The target is a TFIIS-type domain-containing protein from Bacillota.

Target sequence: MEVTDFKALQKWAELPKNIQELIVKNVFCPDCGMTTIVRYTLHNDKAGIVLKGKCKKCGHDVARFVEDE

Starting antibody Fv, with heavy (HC) and light (LC) chains each numbered sequentially: VH: QVQLQESGPGLVAPSQSLSITCTVSGFSLTSYRVNWVRQPPGKGLEWLGMIWPDDLTFYNSALKSRLSISKDNSKSQVFLKMNSLHTDDTARYYCARELRLIIKYWGQGTTLTVSS VL: DIVLTQSPASLSASVGETVTITCRASGNIDGLLAWYQQKQGKSPQLLVYYASNLADGVPSRFSGSGSGTQYSLKINSLQPEDFGSYYCQHHNVEDSTFGGGTKLEIK

Structure prediction before any mutation:
Amino acid sequence: MEVTDFKALQKWAELPKNIQELIVKNVFCPDCGMTTIVRYTLHNDKAGIVLKGKCKKCGHDVARFVEDE
Amino acid sequence: QVQLQESGPGLVAPSQSLSITCTVSGFSLTSYRVNWVRQPPGKGLEWLGMIWPDDLTFYNSALKSRLSISKDNSKSQVFLKMNSLHTDDTARYYCARELRLIIKYWGQGTTLTVSS
Amino acid sequence: DIVLTQSPASLSASVGETVTITCRASGNIDGLLAWYQQKQGKSPQLLVYYASNLADGVPSRFSGSGSGTQYSLKINSLQPEDFGSYYCQHHNVEDSTFGGGTKLEIK
Repeated sequence: MEVTDFKALQKWAELPKNIQELIVKNVFCPDCGMTTIVRYTLHNDKAGIVLKGKCKKCGHDVARFVEDE
Repeated sequence: QVQLQESGPGLVAPSQSLSITCTVSGFSLTSYRVNWVRQPPGKGLEWLGMIWPDDLTFYNSALKSRLSISKDNSKSQVFLKMNSLHTDDTARYYCARELRLIIKYWGQGTTLTVSS
Repeated sequence: DIVLTQSPASLSASVGETVTITCRASGNIDGLLAWYQQKQGKSPQLLVYYASNLADGVPSRFSGSGSGTQYSLKINSLQPEDFGSYYCQHHNVEDSTFGGGTKLEIK
């Protein structure tokens, strides 16, 4: 099981909830196009956060990079 | 600080091809999407396409058959290529960096004139 | 493909007036809409993102609102530096489109 990174969780929590919702609904799936990411974990990166999870439509692995300012 | 600068040929003849270079600094092309937008003289903004850090590309559906976007991460350059030019392609061409689905940082643009 | 219909195409107003520009989407865009100001001869500059969030440094006399398919940009107490063109934009992970623009002229 992957564990959500605590630093990534802190960065994510600083975003307003409405912005978090827009981000998770706007993820690219190679099979489905624009999709919602579900069952995701948060991973810290030097330039932002990576959400890694599943496409709501097809269940395949998808990722979403959330850039720092 | 984030900067983008476009450079291109200025004047080209119809039916020829265009190549415009966007040189970026203050960020890595491995982390941010770059978009291309044009503006014909006296007219509105038109989105052309974008390139993702992993080289995935998306294009304006009306122009897709003539457009190609690529990049060289090591040179910090993004390239716009457009084939089969028409006089209607006369415009100012911008590259711009995206932040979280927002096209936030713009270059100053470069003018392309398509004329015989 | 989403089409944005922006109105009015041009607008004249005096300093101190309040103006509103509208942007209508051909389908629901869930607040994923931005507004840009473009002064003559300059690059566009972000004013509002996600329908209602002001970009850094933008005066509070600007405000964005809307949901679904209907969106507005309001400028209270118009200043001389506010003249120029305004564009709405929808941008998602695979596509983007701009409204046709609104030219704001000072009377």

All structures and binding changes here are a computational model's predictions, not measurements.

## Candidate 1: LC D30W

LC D30, in CDR-L1, only grazes target L22. Due to LC D30W, the predicted interaction is undermined, so the starting Fv remains the working design. Tryptophan makes no better contact with L22, and HC R33 loses its salt bridge to target E67, which may explain the cost.

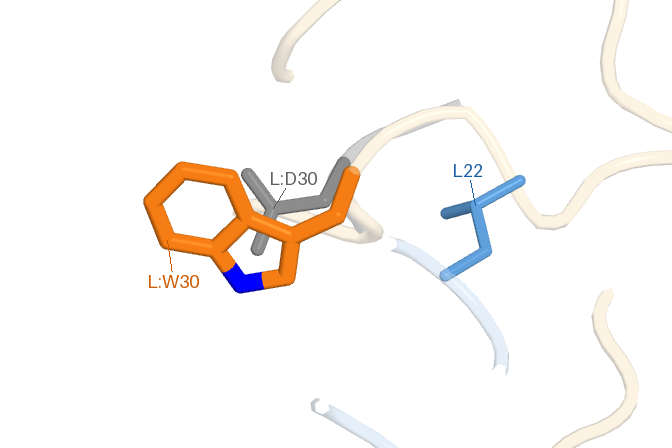
LC D30W beside target L22, with the old side chain gray, the new one orange and target residues blue. Only one of the repeated predictions is pictured each time, with dashes for its possible hydrogen bonds; a bond that most other predictions lack is treated as absent in the text.

## Candidate 2: LC E94M

LC E94, in CDR-L3, rests against target G33 and M34 and hydrogen-bonds to the M34 backbone. Once LC E94M is made, the modelled interaction is strengthened, and the mutation enters the working design. Methionine keeps both neighbours and also reaches target F28. Covering this nonpolar patch probably outweighs losing the hydrogen bond and a salt bridge from HC R100 to target E69.

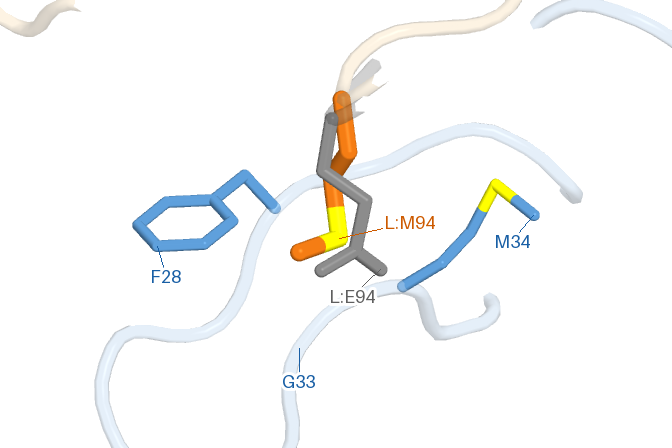
LC E94M with target F28, G33 and M34.

## Candidate 3: HC S31Y

HC S31, in CDR-H1, touches target F65. The HC S31Y variant's predicted affinity is maintained, and serine stays. Tyrosine adds target K46 and A47, but LC L32 loses contact with target L22, perhaps cancelling the gain.

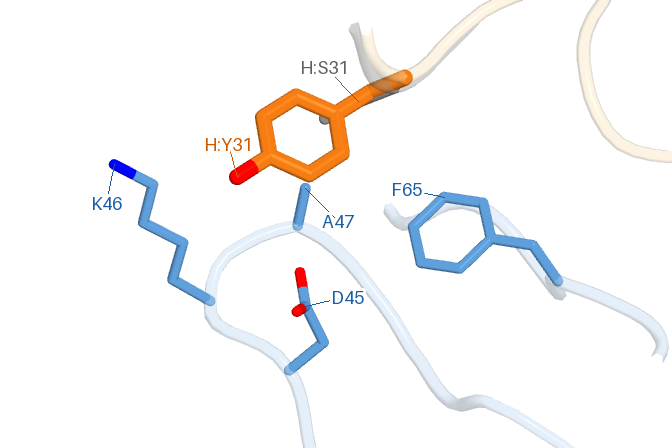
HC S31Y with target D45, K46, A47 and F65.

## Candidate 4: HC R33P

HC R33, in CDR-H1, forms a salt bridge with target E67 but lies near the like-charged target R64. The predicted summary for HC R33P is a neutral change, which is not kept.

Proline removes the charge and lies against E67. HC Y32 gains contact with target A47, and HC P53 and D54 with target F65. However, HC R100 loses its packing against target V66 and E67, and HC K104 its salt bridge to target E69, so the effects plausibly balance.

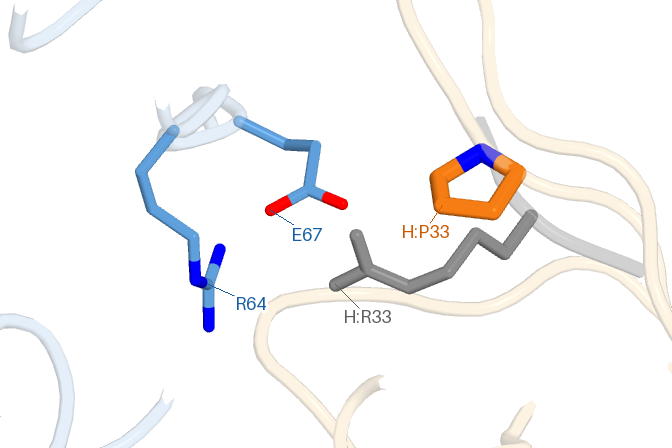
HC R33P with target R64 and E67.

## Candidate 5: LC S52N

LC S52, in CDR-L2, has no persistent contact with the target. Applied to the working design, LC S52N yields a binder expected to be equivalent, and is dropped. Asparagine finds no partner either, presumably because the target is too distant.

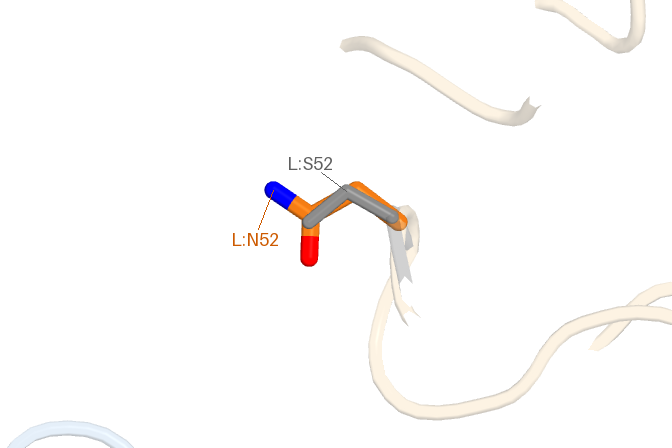
LC S52N, with no target residue near enough to draw.

## Candidate 6: HC R97Y

HC R97, at the base of CDR-H3, brushes target E69. With HC R97Y, the computed interaction is undisturbed, and arginine stays. Tyrosine makes no lasting contact, suggesting that the original one contributes little.

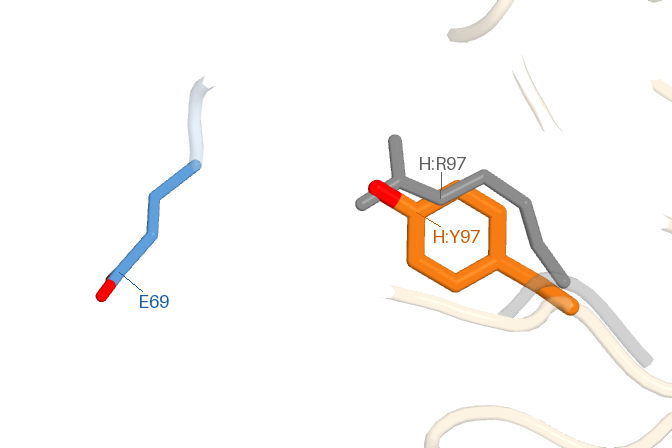
HC R97Y with target E69.

## Candidate 7: HC L56I

HC L56, in CDR-H2, leans on target F28. Once HC L56I is made, the predicted interaction is preserved as in the working design, which keeps leucine. Isoleucine meets the same ring, so either hydrophobic shape seems adequate.

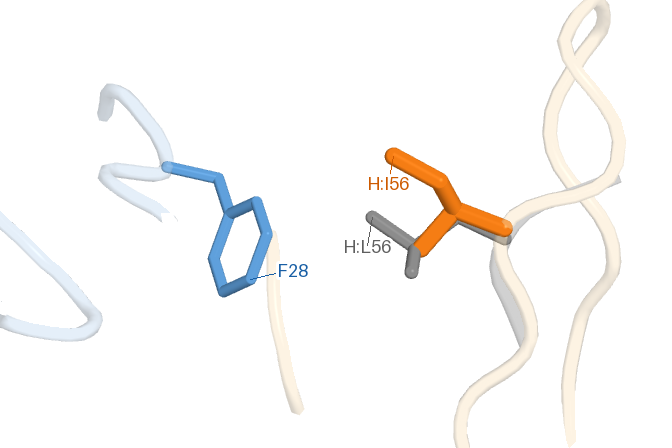
HC L56I with target F28.

## Candidate 8: LC Y50R

LC Y50, in CDR-L2, sits against I19 and L22 on a target helix. The LC Y50R variant's predicted affinity decreases sharply, and it is discarded. The model cannot place this variant reliably, so its contacts are unknown. A likely cause is that a charged side chain replaces an aromatic ring on a hydrophobic surface.

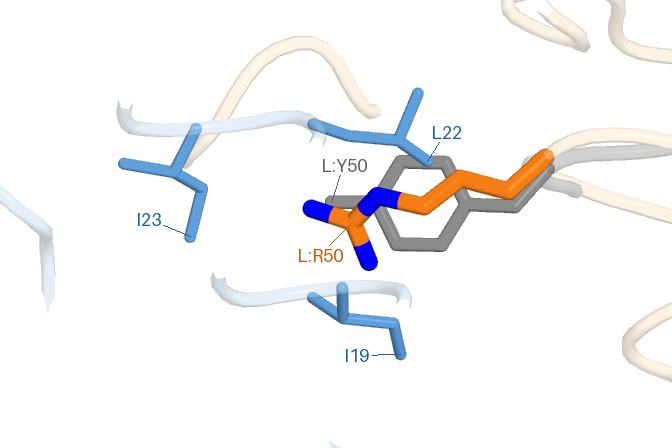
LC Y50R laid onto the earlier design's pose, with target I19, L22 and I23.

## Candidate 9: HC L99I

HC L99, in CDR-H3, lies against target E67 and E69. In summary, HC L99I is predicted to be neutral, and leucine stays. Isoleucine holds both contacts. The salt bridge to E69 passes from HC K104 to HC R100, which loses its packing against E67, apparently an even trade.

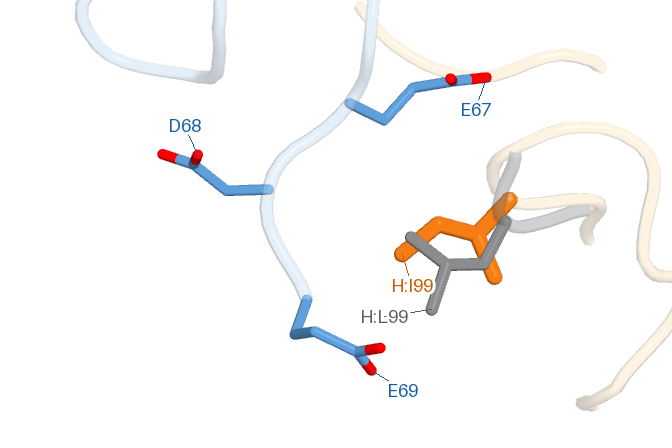
HC L99I with target E67, D68 and E69.

## Candidate 10: HC R33T

HC R33 still pairs with target E67 while sitting near target R64. HC R33T, applied to this binder, yields a tighter predicted binder and joins LC E94M in the working design.

Threonine makes no stable target contact, but HC R100 regains its salt bridge to target E69. Relief of repulsion from R64 probably helps too. Proline also removes that charge, but it costs CDR-H3 contacts that threonine spares.

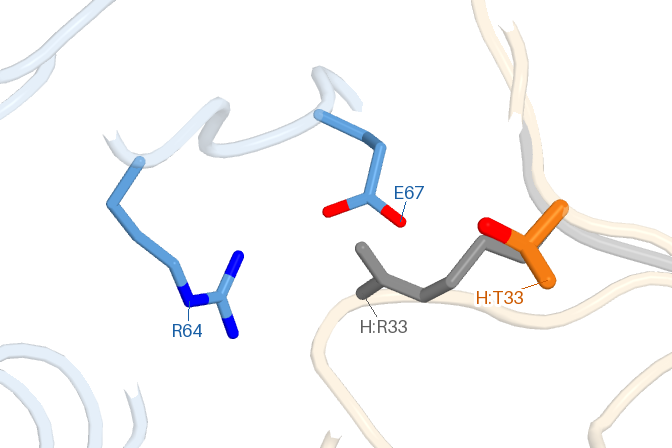
HC R33T with target R64 and E67.

## Candidate 11: HC S31Y

HC S31, still touching target F65, is now mutated with HC T33 nearby. With HC S31Y, the modelled interaction is again undisturbed, and serine stays. Tyrosine adds target K46 and A47, while HC L101 reaches target R64. The contacts do not explain why this extra packing earns nothing.

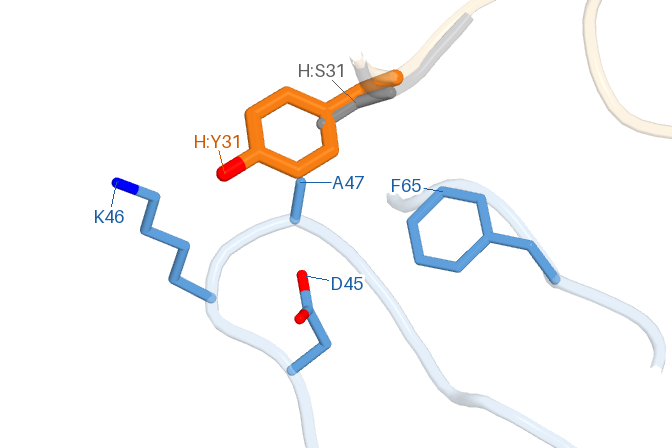
HC S31Y with target D45, K46, A47 and F65.

## Candidate 12: HC Y32L

HC Y32, in CDR-H1, packs against target E67 and hydrogen-bonds to the backbone of target D68. Once HC Y32L is made, the predicted interaction is undermined, so tyrosine stays. Leucine only skims E67 and has no polar tip for the hydrogen bond. HC R100 also loses its packing against E67, and these losses seem to outweigh a gained contact between LC V93 and target V27.

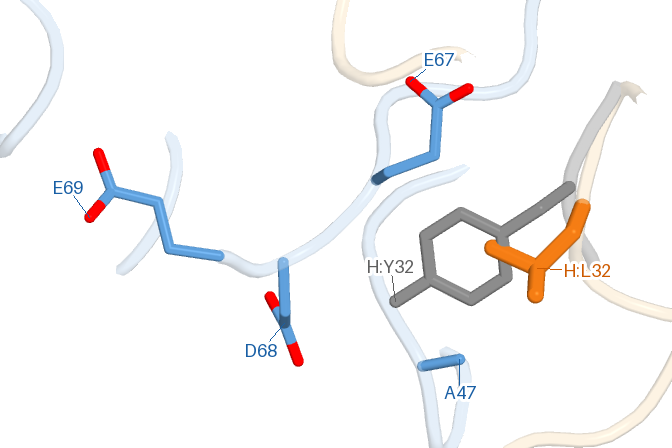
HC Y32L with target A47, E67, D68 and E69.

## Candidate 13: HC R100T

HC R100, in CDR-H3, lies along target V66 and E67, shares backbone hydrogen bonds with E67 and forms a salt bridge with target E69. The HC R100T variant's computed affinity decreases, and it is set aside.

Threonine keeps the backbone bonds, adds another hydrogen bond to E67 and touches target I23, while HC E98 no longer sits close to the like charge of E67. Still, arginine's packing and salt bridge are gone, suggesting that length and positive charge matter more beside this acidic stretch.

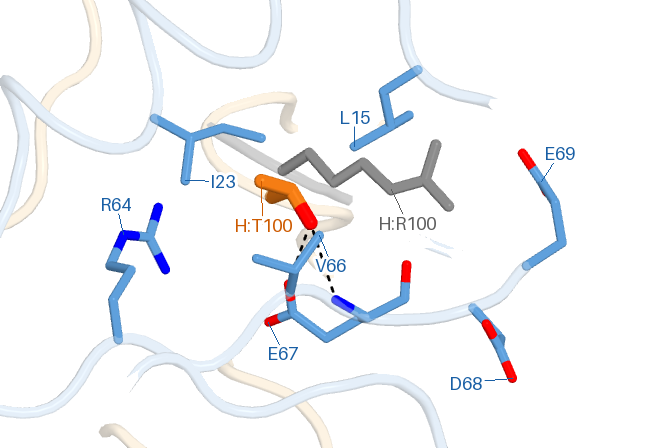
HC R100T with target residues including I23, V66, E67 and E69.

## Candidate 14: HC Y32K

Lysine now replaces HC Y32, the partner of target E67 and the D68 backbone. The predicted summary for HC Y32K is a setback, and tyrosine stays. Lysine retains both interactions, while HC P53 gains contact with target F65, and LC V93 with target V27 and R64. These contacts do not explain the loss, though a flexible chain may substitute poorly for a rigid ring.

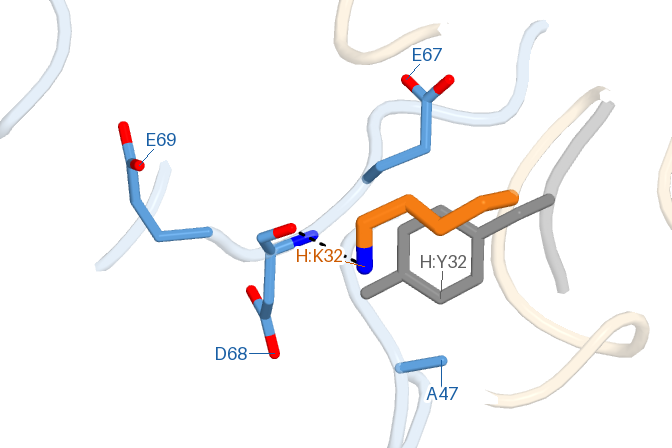
HC Y32K with target A47, E67, D68 and E69.

## Candidate 15: HC E98N

HC E98, in CDR-H3, places its negative charge near target E67. HC E98N, applied to the working design, yields a much looser predicted binder and is rejected. Asparagine hardly reaches E67, and HC R100 loses its salt bridge to target E69. Candidate 2 improves despite losing that bridge, so contacts alone do not explain a drop this large. The glutamate may help shape the loop.

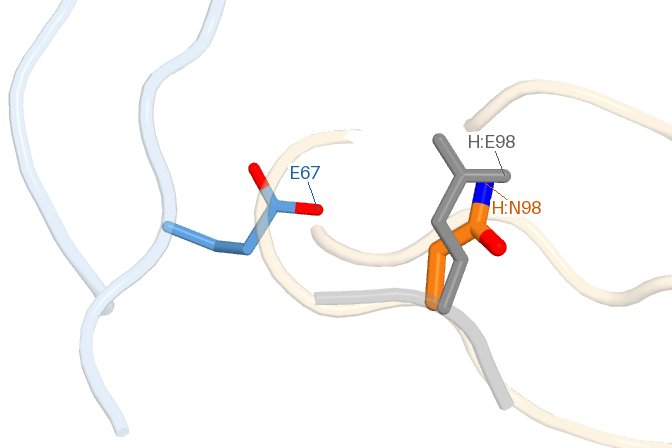
HC E98N with target E67.

## Candidate 16: HC Y32A

Alanine removes the ring and hydroxyl with which HC Y32 meets target E67 and D68. Due to HC Y32A, the predicted interaction is undermined, and tyrosine stays. Alanine makes no sustained contact, and HC R100 loses its packing against E67. Added contacts from HC L101 to target R64 and from LC V93 to target V27 apparently cannot make up for the missing ring.

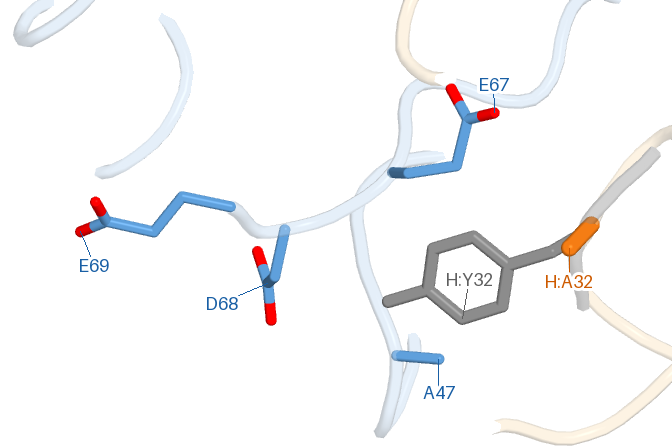
HC Y32A with target A47, E67, D68 and E69.

## Candidate 17: HC L101T

HC L101, in CDR-H3, rests against target N26. Once HC L101T is made, the modelled interaction is strengthened, and the mutation is kept. Threonine hydrogen-bonds to N26, whose amide likely suits a hydroxyl better than a hydrocarbon. The smaller side chain may also let the light chain settle closer: LC L32 now touches N26, and LC V93 gains a backbone hydrogen bond to it and contact with target V27.

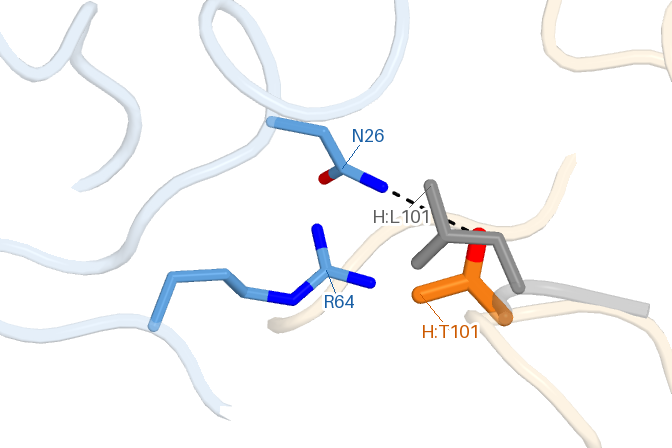
HC L101T with target N26 and R64.

## The resulting design

The best design carries LC E94M + HC R33T + HC L101T. It is predicted to bind far better than the starting Fv, and its interface is modelled with confidence.

Final sequence: VH: QVQLQESGPGLVAPSQSLSITCTVSGFSLTSYTVNWVRQPPGKGLEWLGMIWPDDLTFYNSALKSRLSISKDNSKSQVFLKMNSLHTDDTARYYCARELRTIIKYWGQGTTLTVSS VL: DIVLTQSPASLSASVGETVTITCRASGNIDGLLAWYQQKQGKSPQLLVYYASNLADGVPSRFSGSGSGTQYSLKINSLQPEDFGSYYCQHHNVMDSTFGGGTKLEIK

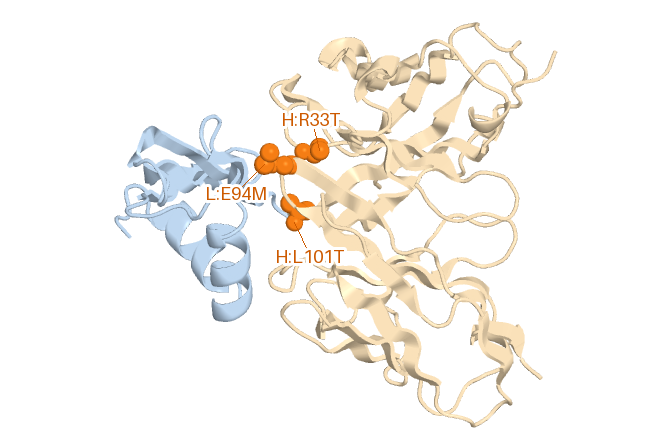
The whole final complex, with the target pale blue, the binder pale orange and the mutated side chains as orange spheres.

## What this target wants

Along the target's acidic end, E67 to E69, the predictions favor tyrosine at HC 32 and a long, positive arginine at HC 100, supported by packing from HC L99 and a salt bridge from HC K104. They also favor keeping HC E98, despite its apparent charge conflict. At HC 33, near target R64, small neutral threonine is preferred to arginine or proline.

On the nonpolar surfaces, the predictions favor hydrophobic partners: LC Y50 against target I19 and L22, and LC M94 against target F28, G33 and M34. LC V93, HC F58 and either leucine or isoleucine at HC 56 complete the cluster around F28. For the polar target N26, they favor a small hydrogen-bonding side chain at HC 101.

The mutations to avoid, by these predictions, are above all LC Y50R and HC E98N, followed by leucine, lysine or alanine at HC 32, threonine at HC 100 and tryptophan at LC 30. Those tried at HC 31, HC 97 and LC 52 bring no expected gain, even where they add contacts.